Nanobody swaps on a ferredoxin surface

The surface this nanobody covers combines a loop near the target's N-terminus, strands bearing charged side chains, and loops toward the C-terminus. The target is a ferredoxin from an unclassified Candidatus Peregrinibacteria organism. All structures and binding effects here are computed, so treat them as plausible guesses rather than measurements.

Target: MSDENNSAMPNSGPVVRSDGYELEVDRDLCVTLAVCLGLAPETFELDTEGKAVFKNPEGEDIHTLLEAAKGCPVNAIIIRNKEGKRLWPDPEVD

Starting nanobody: QVQLQESGGGLVQPGGSLRLSCAASGFTFSIYYMRWYRQAPGEEREFVAFINKNGDRINYADSVKGRFTISRDNGKNTLYLQMNSLKPEDTAVYFCVANEKRGDYSWGQGTQVTVSS

Numbering runs sequentially along each chain, not by an antibody scheme. Every swap is in the binder and is compared with the current lead, initially the starting nanobody.

Q: Phe50 in CDR2 rests against target Pro14. Is Phe50→Leu predicted to outperform the current lead?

A: No, predicted binding is on par, and Phe50 stays. Leucine also covers Pro14, apparently well enough, although binder Asn59 loses its hydrogen bond to that proline's backbone.

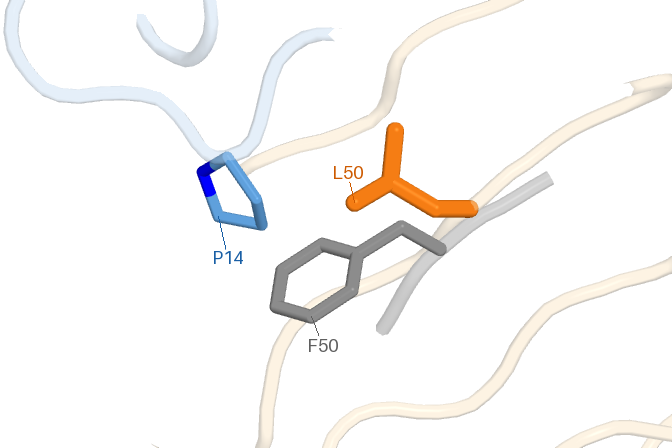
Phe50→Leu beside target Pro14, with the old side chain gray, the new one orange and target residues blue. Each close-up shows one of several predicted models, with close polar atoms joined by dashes; a bond that most other predictions lack is treated as absent in the text.

Q: In CDR3, Lys101 forms salt bridges with target Asp26 and Asp28, while Tyr105 hydrogen-bonds to target Glu22 and lies against Arg80 and Gly84. Does Lys101→Ile with Tyr105→Glu improve or worsen predicted binding?

A: It worsens it, and no reliable binding arrangement emerges. Removing a positive charge and adding a negative one probably suits this acidic patch poorly, but neither swap is isolated.

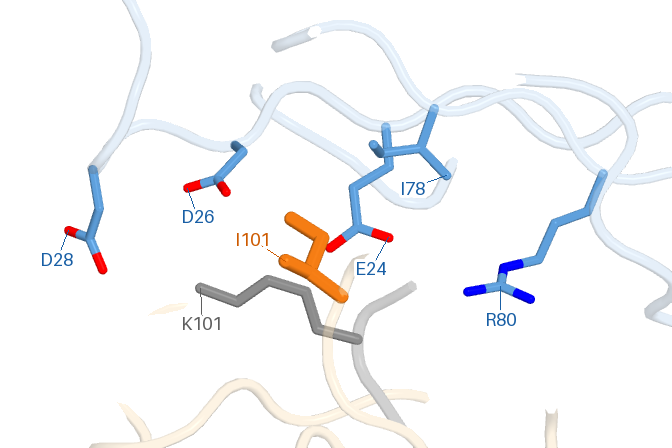
Lys101→Ile near target Asp26, Asp28 and Arg80.

Q: Arg57 in CDR2 touches target Met9 and hydrogen-bonds to the Gly13 backbone. Should I prioritize Arg57→Tyr?

A: Yes, predicted binding rises, and Tyr57 joins the current lead. It lies against target Gly13 and Pro14 and hydrogen-bonds to the Pro14 backbone, while binder Asn59 loses its own bond there. A flat ring plausibly fits this glycine-proline stretch better than a flexible, charged chain.

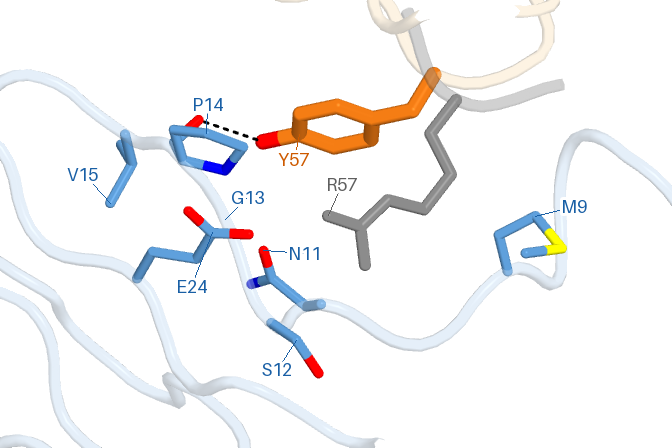
Arg57→Tyr near target Met9, Gly13 and Pro14.

Q: Asp56 in CDR2 only grazes target Met9. My budget covers only predicted improvements, so does Asp56→Leu qualify?

A: It doesn't; predicted binding goes down. Leucine gets no better grip on Met9. Binder Lys101 regains a salt bridge to target Asp28, but Tyr57 stops packing on target Pro14 and Glu100 loses a backbone bond to target Arg80, suggesting a shifted fit.

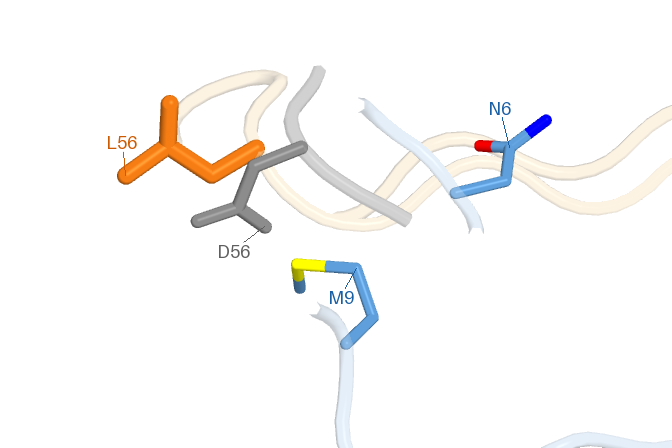
Asp56→Leu near target Asn6 and Met9.

Q: Tyr33 in CDR1 touches target Pro14 and hydrogen-bonds to Glu24. Tyr105 hydrogen-bonds to target Glu22 and Gly84 and leans on Arg80. Does Tyr33→Arg with Tyr105→Trp gain or lose predicted affinity?

A: It gains, and both swaps enter the current lead. Arg33 forms a salt bridge with target Glu24. Trp105 gives up the tyrosine's hydrogen bonds but spreads over target Arg80, Glu83 and Gly84, and binder Asn59 recovers its bond to Pro14. Charge pairing and a broader ring may both help, though the credit cannot be divided.

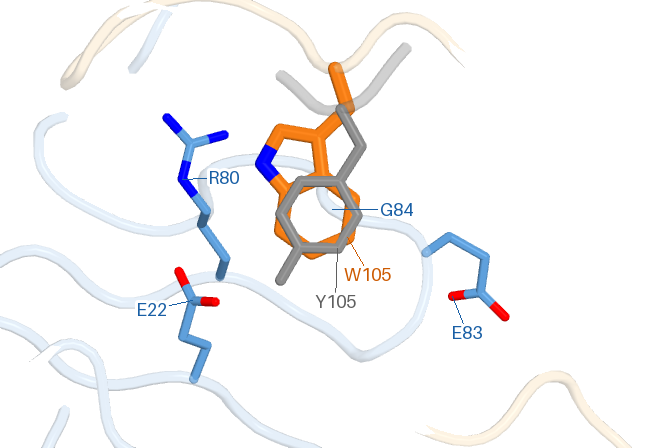
Tyr105→Trp near target Glu22, Arg80, Glu83 and Gly84.

Q: Phe50 covers target Pro14, and Trp105 covers target Arg80, Glu83 and Gly84. Is Phe50→Ile with Trp105→Lys expected to beat the current lead?

A: No, it is predicted to fall far short, with no dependable pose. Two aromatic surfaces disappear, and lysine could repel target Arg80, so either swap might be responsible.

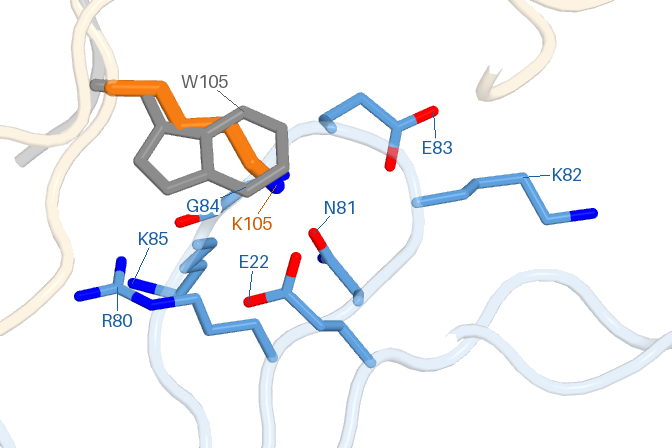
Trp105→Lys, laid onto the earlier design's pose, near target Arg80, Glu83 and Gly84.

Q: Arg102 in CDR3 pairs with target Asp26 and Asp94, touches Pro89 and hydrogen-bonds to the Asn75 backbone. Its own backbone bonds to target Arg86, whose like charge lies close. Is Arg102→Pro modelled as helping or hurting binding?

A: Hurting it badly; the complex cannot be placed with confidence. Proline lacks both the long side chain and a backbone NH, and its rigid ring may distort the loop.

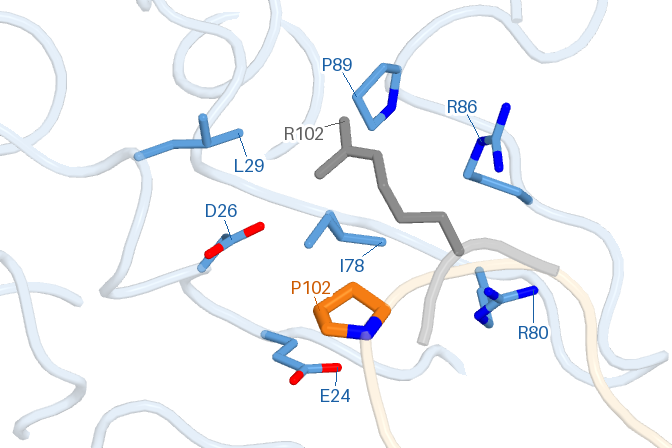
Arg102→Pro near target Asp26, Arg86 and Pro89.

Q: Asp56 brushes target Met9, and Tyr57 lies on target Gly13 and Pro14. Does Asp56→Ser with Tyr57→Ser deserve priority?

A: No, predicted binding falls. Ser56 makes no lasting contact, and Ser57 just skims target Gly13. Losing the ring is the likelier cause, although the swaps are not separated.

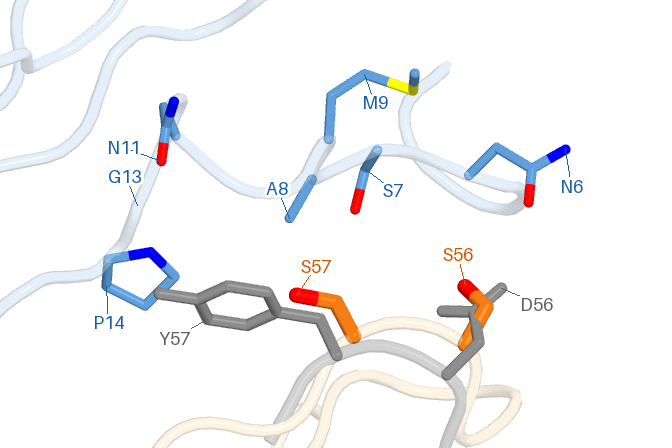
Asp56→Ser and Tyr57→Ser near target Met9, Gly13 and Pro14.

Q: Arg33 pairs with target Glu24, and Tyr57 hydrogen-bonds to the target's Pro14 backbone. Does Arg33→Ile with Tyr57→Phe make the cut if I fund only predicted gains?

A: It doesn't; computed binding drops sharply, and the pose becomes uncertain. Isoleucine cannot form a salt bridge, and phenylalanine lacks the hydroxyl. Either loss could matter.

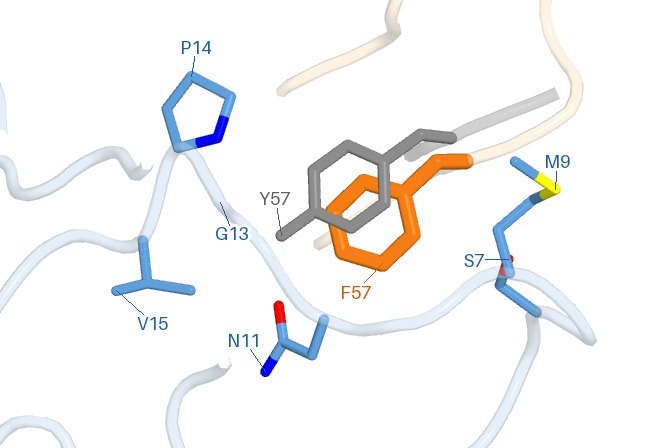
Tyr57→Phe near target Gly13 and Pro14.

Q: Arg35 in CDR1 forms a salt bridge with target Glu22, while Tyr57 covers target Gly13 and Pro14. Is affinity expected to rise or fall with Arg35→Lys and Tyr57→Val?

A: It is expected to fall steeply, and no trustworthy pose results. Lysine keeps the charge but has less reach, and valine offers less surface than tyrosine. Their effects cannot be told apart.

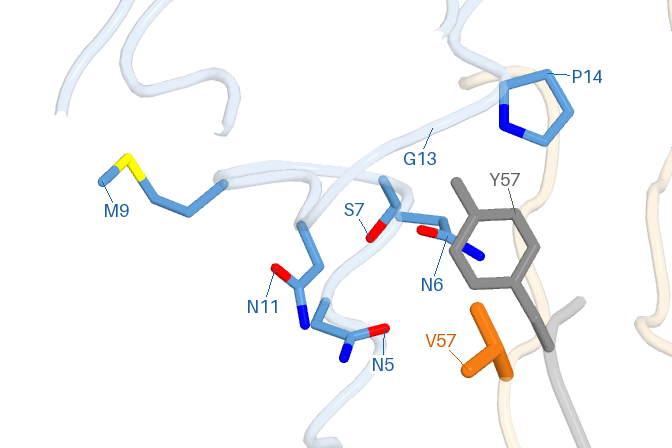
Tyr57→Val near target Gly13 and Pro14.

Q: Arg33's partner is target Glu24. Is it fair to say that Arg33→Phe alone outperforms the current lead in predicted binding?

A: No, it underperforms by a wide margin. Phe33 finds no stable partner, and a new contact between binder Tyr57 and target Pro10 does not compensate. Glu24 probably needs a charged or hydrogen-bonding neighbour.

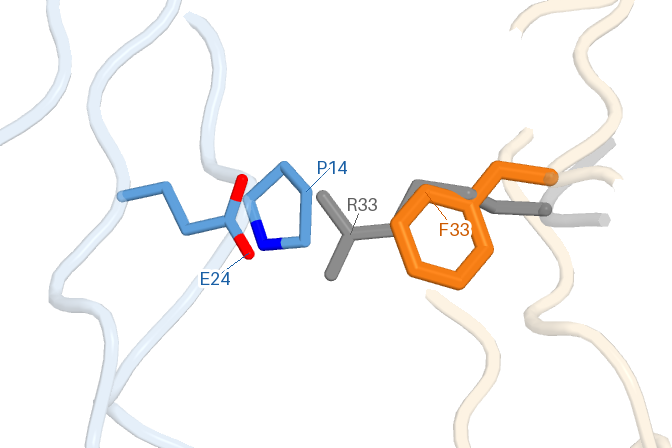
Arg33→Phe near target Pro14 and Glu24.

Q: Trp105 lies across target Arg80, Glu83 and Gly84. Can you tell me whether Trp105→Ile improves or worsens predicted binding?

A: It worsens it greatly, leaving no convincing pose. Hydrophobicity alone seems insufficient: a small branched chain probably cannot cover this patch as tyrosine or tryptophan does.

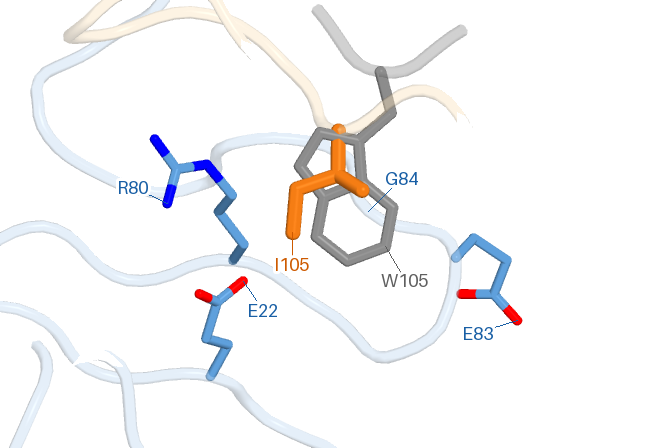
Trp105→Ile near target Arg80, Glu83 and Gly84.

Q: Asn52 in CDR2 has no consistent contact with the target. Should Asn52→Trp be high on my list?

A: No, predicted binding falls heavily. Trp52 reaches target Pro14, and binder Asn59 loses its bond there. Earlier variants tolerate that loss, so the contacts do not explain the drop. Crowding beside Phe50 and Tyr57 is one possibility.

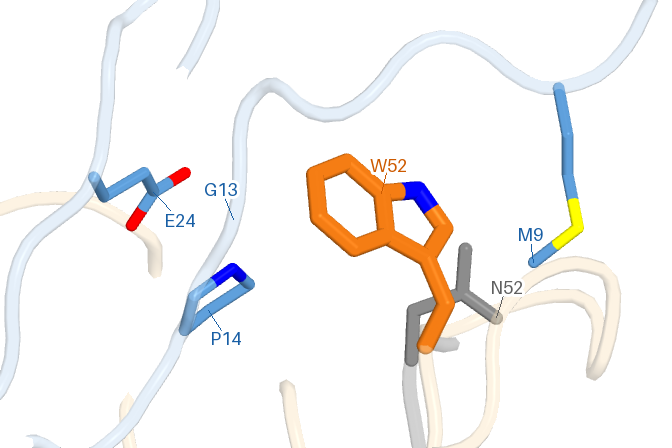
Asn52→Trp near target Gly13, Pro14 and Glu24.

Q: Arg102 pairs with target Asp26 and Asp94, touches Pro89 and sits near Arg86. On a budget reserved for predicted improvements, does Arg102→Tyr qualify?

A: It qualifies; predicted binding goes up, and Tyr102 joins the current lead. It hydrogen-bonds to target Asp26, packs against Ile78, Arg86 and Pro89, and keeps the backbone bond to Arg86. Added packing and relief from like-charge repulsion seem to outweigh the lost salt bridges.

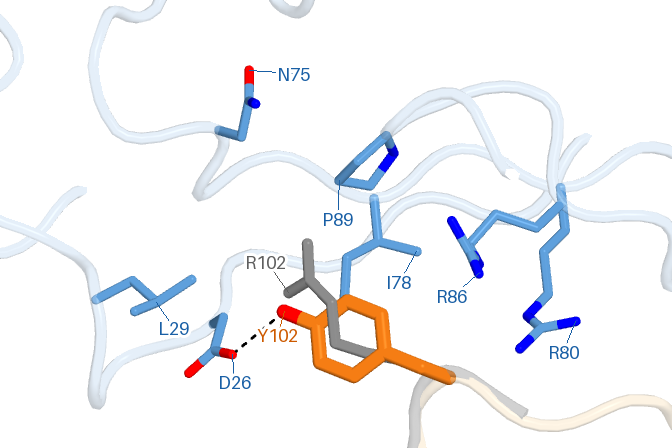
Arg102→Tyr near target Asp26, Ile78, Arg86 and Pro89.

Q: Phe50 still sits against target Pro14. Does Phe50→Met gain or lose modelled affinity?

A: It loses affinity. Methionine also touches Pro14, so the contacts offer no clear explanation. Its flexible chain may give less firm support than phenylalanine or leucine.

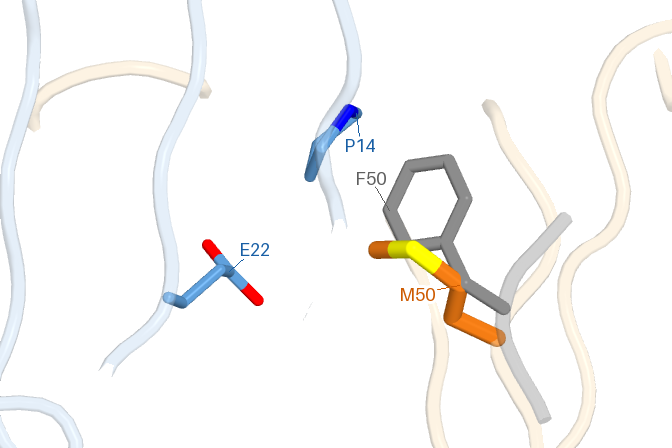
Phe50→Met near target Pro14 and Glu22.

Q: Tyr102 bonds to target Asp26 and nestles against Ile78, Arg86 and Pro89. Is Tyr102→Ser predicted to surpass the current lead?

A: No, it is predicted to trail far behind. Serine merely brushes target Arg80 and Arg86, and binder Lys101 trades packing on target Ile78 for a salt bridge with Asp28. A hydroxyl apparently achieves little here without the ring's reach and bulk.

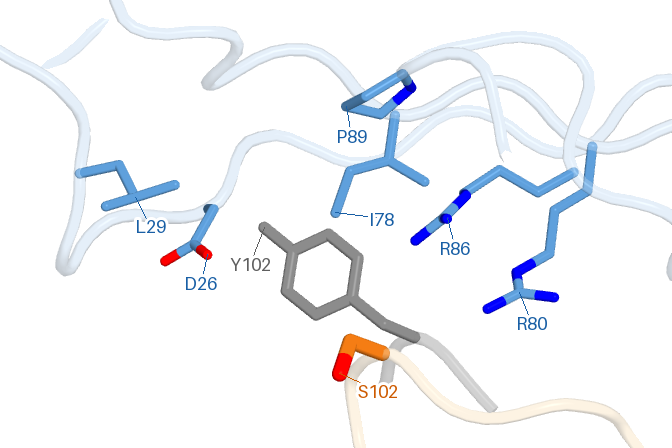
Tyr102→Ser near target Asp26, Ile78, Arg86 and Pro89.

Q: Arg33 pairs with target Glu24, and Phe50 touches target Pro14. Does Arg33→Tyr with Phe50→Leu strengthen or weaken predicted binding?

A: It weakens it. Both new residues touch Pro14, and Tyr33 hydrogen-bonds to Glu24. Since Leu50 alone is neutral in the starting design, the lost salt bridge is the likelier cause, though the background now differs.

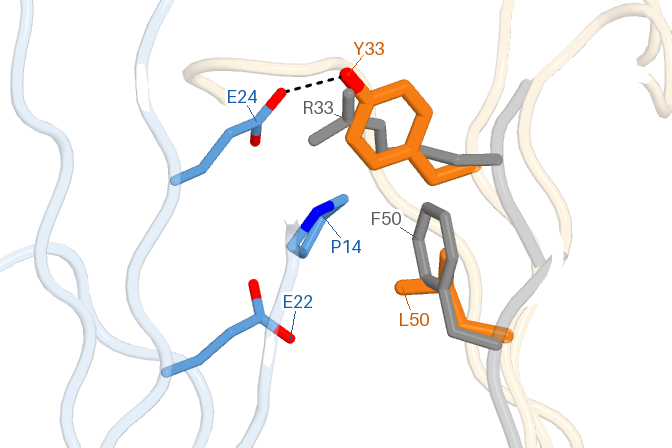
Arg33→Tyr and Phe50→Leu near target Pro14, Glu22 and Glu24.

The best design overall carries Tyr33→Arg, Arg57→Tyr, Arg102→Tyr and Tyr105→Trp. It is predicted to bind far better than the starting nanobody, and its modelled interface is moderately confident.

Final nanobody: QVQLQESGGGLVQPGGSLRLSCAASGFTFSIYRMRWYRQAPGEEREFVAFINKNGDYINYADSVKGRFTISRDNGKNTLYLQMNSLKPEDTAVYFCVANEKYGDWSWGQGTQVTVSS

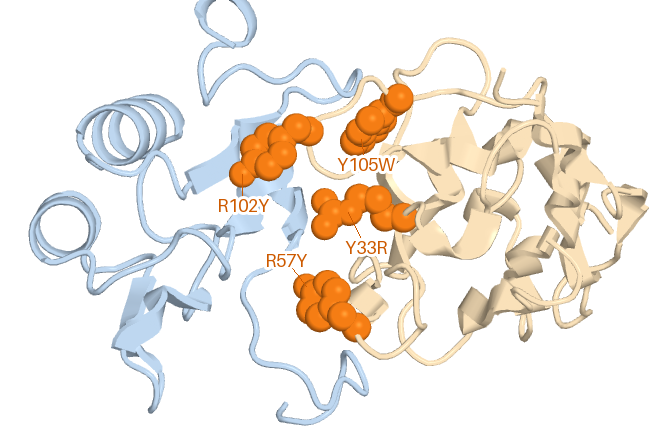
The final complex, with the target pale blue, the binder pale orange and side chains that differ from the start as orange spheres.

The predictions favor positive charges facing the target's acidic residues: binder Arg33 at Glu24, Arg35 at Glu22 and Lys101 at Asp26, though the latter two are never changed alone. They also favor aromatic rings: Phe50 and Tyr57 around target Pro14, Tyr102 between target Asp26, Ile78, Arg86 and Pro89, and Trp105 over target Arg80, Glu83 and Gly84. The backbones of binder Lys101, Tyr102 and Gly103 hydrogen-bond to target Arg80 and Arg86, while framework Glu44 and Phe47 meet target Lys82 and Val16.

In the binder, the predictions argue against phenylalanine at 33, proline or serine at 102, isoleucine at 105 and methionine at 50. They also discourage tryptophan at 52 and leucine at 56, so adding hydrophobic bulk at a little-used position is no sure gain.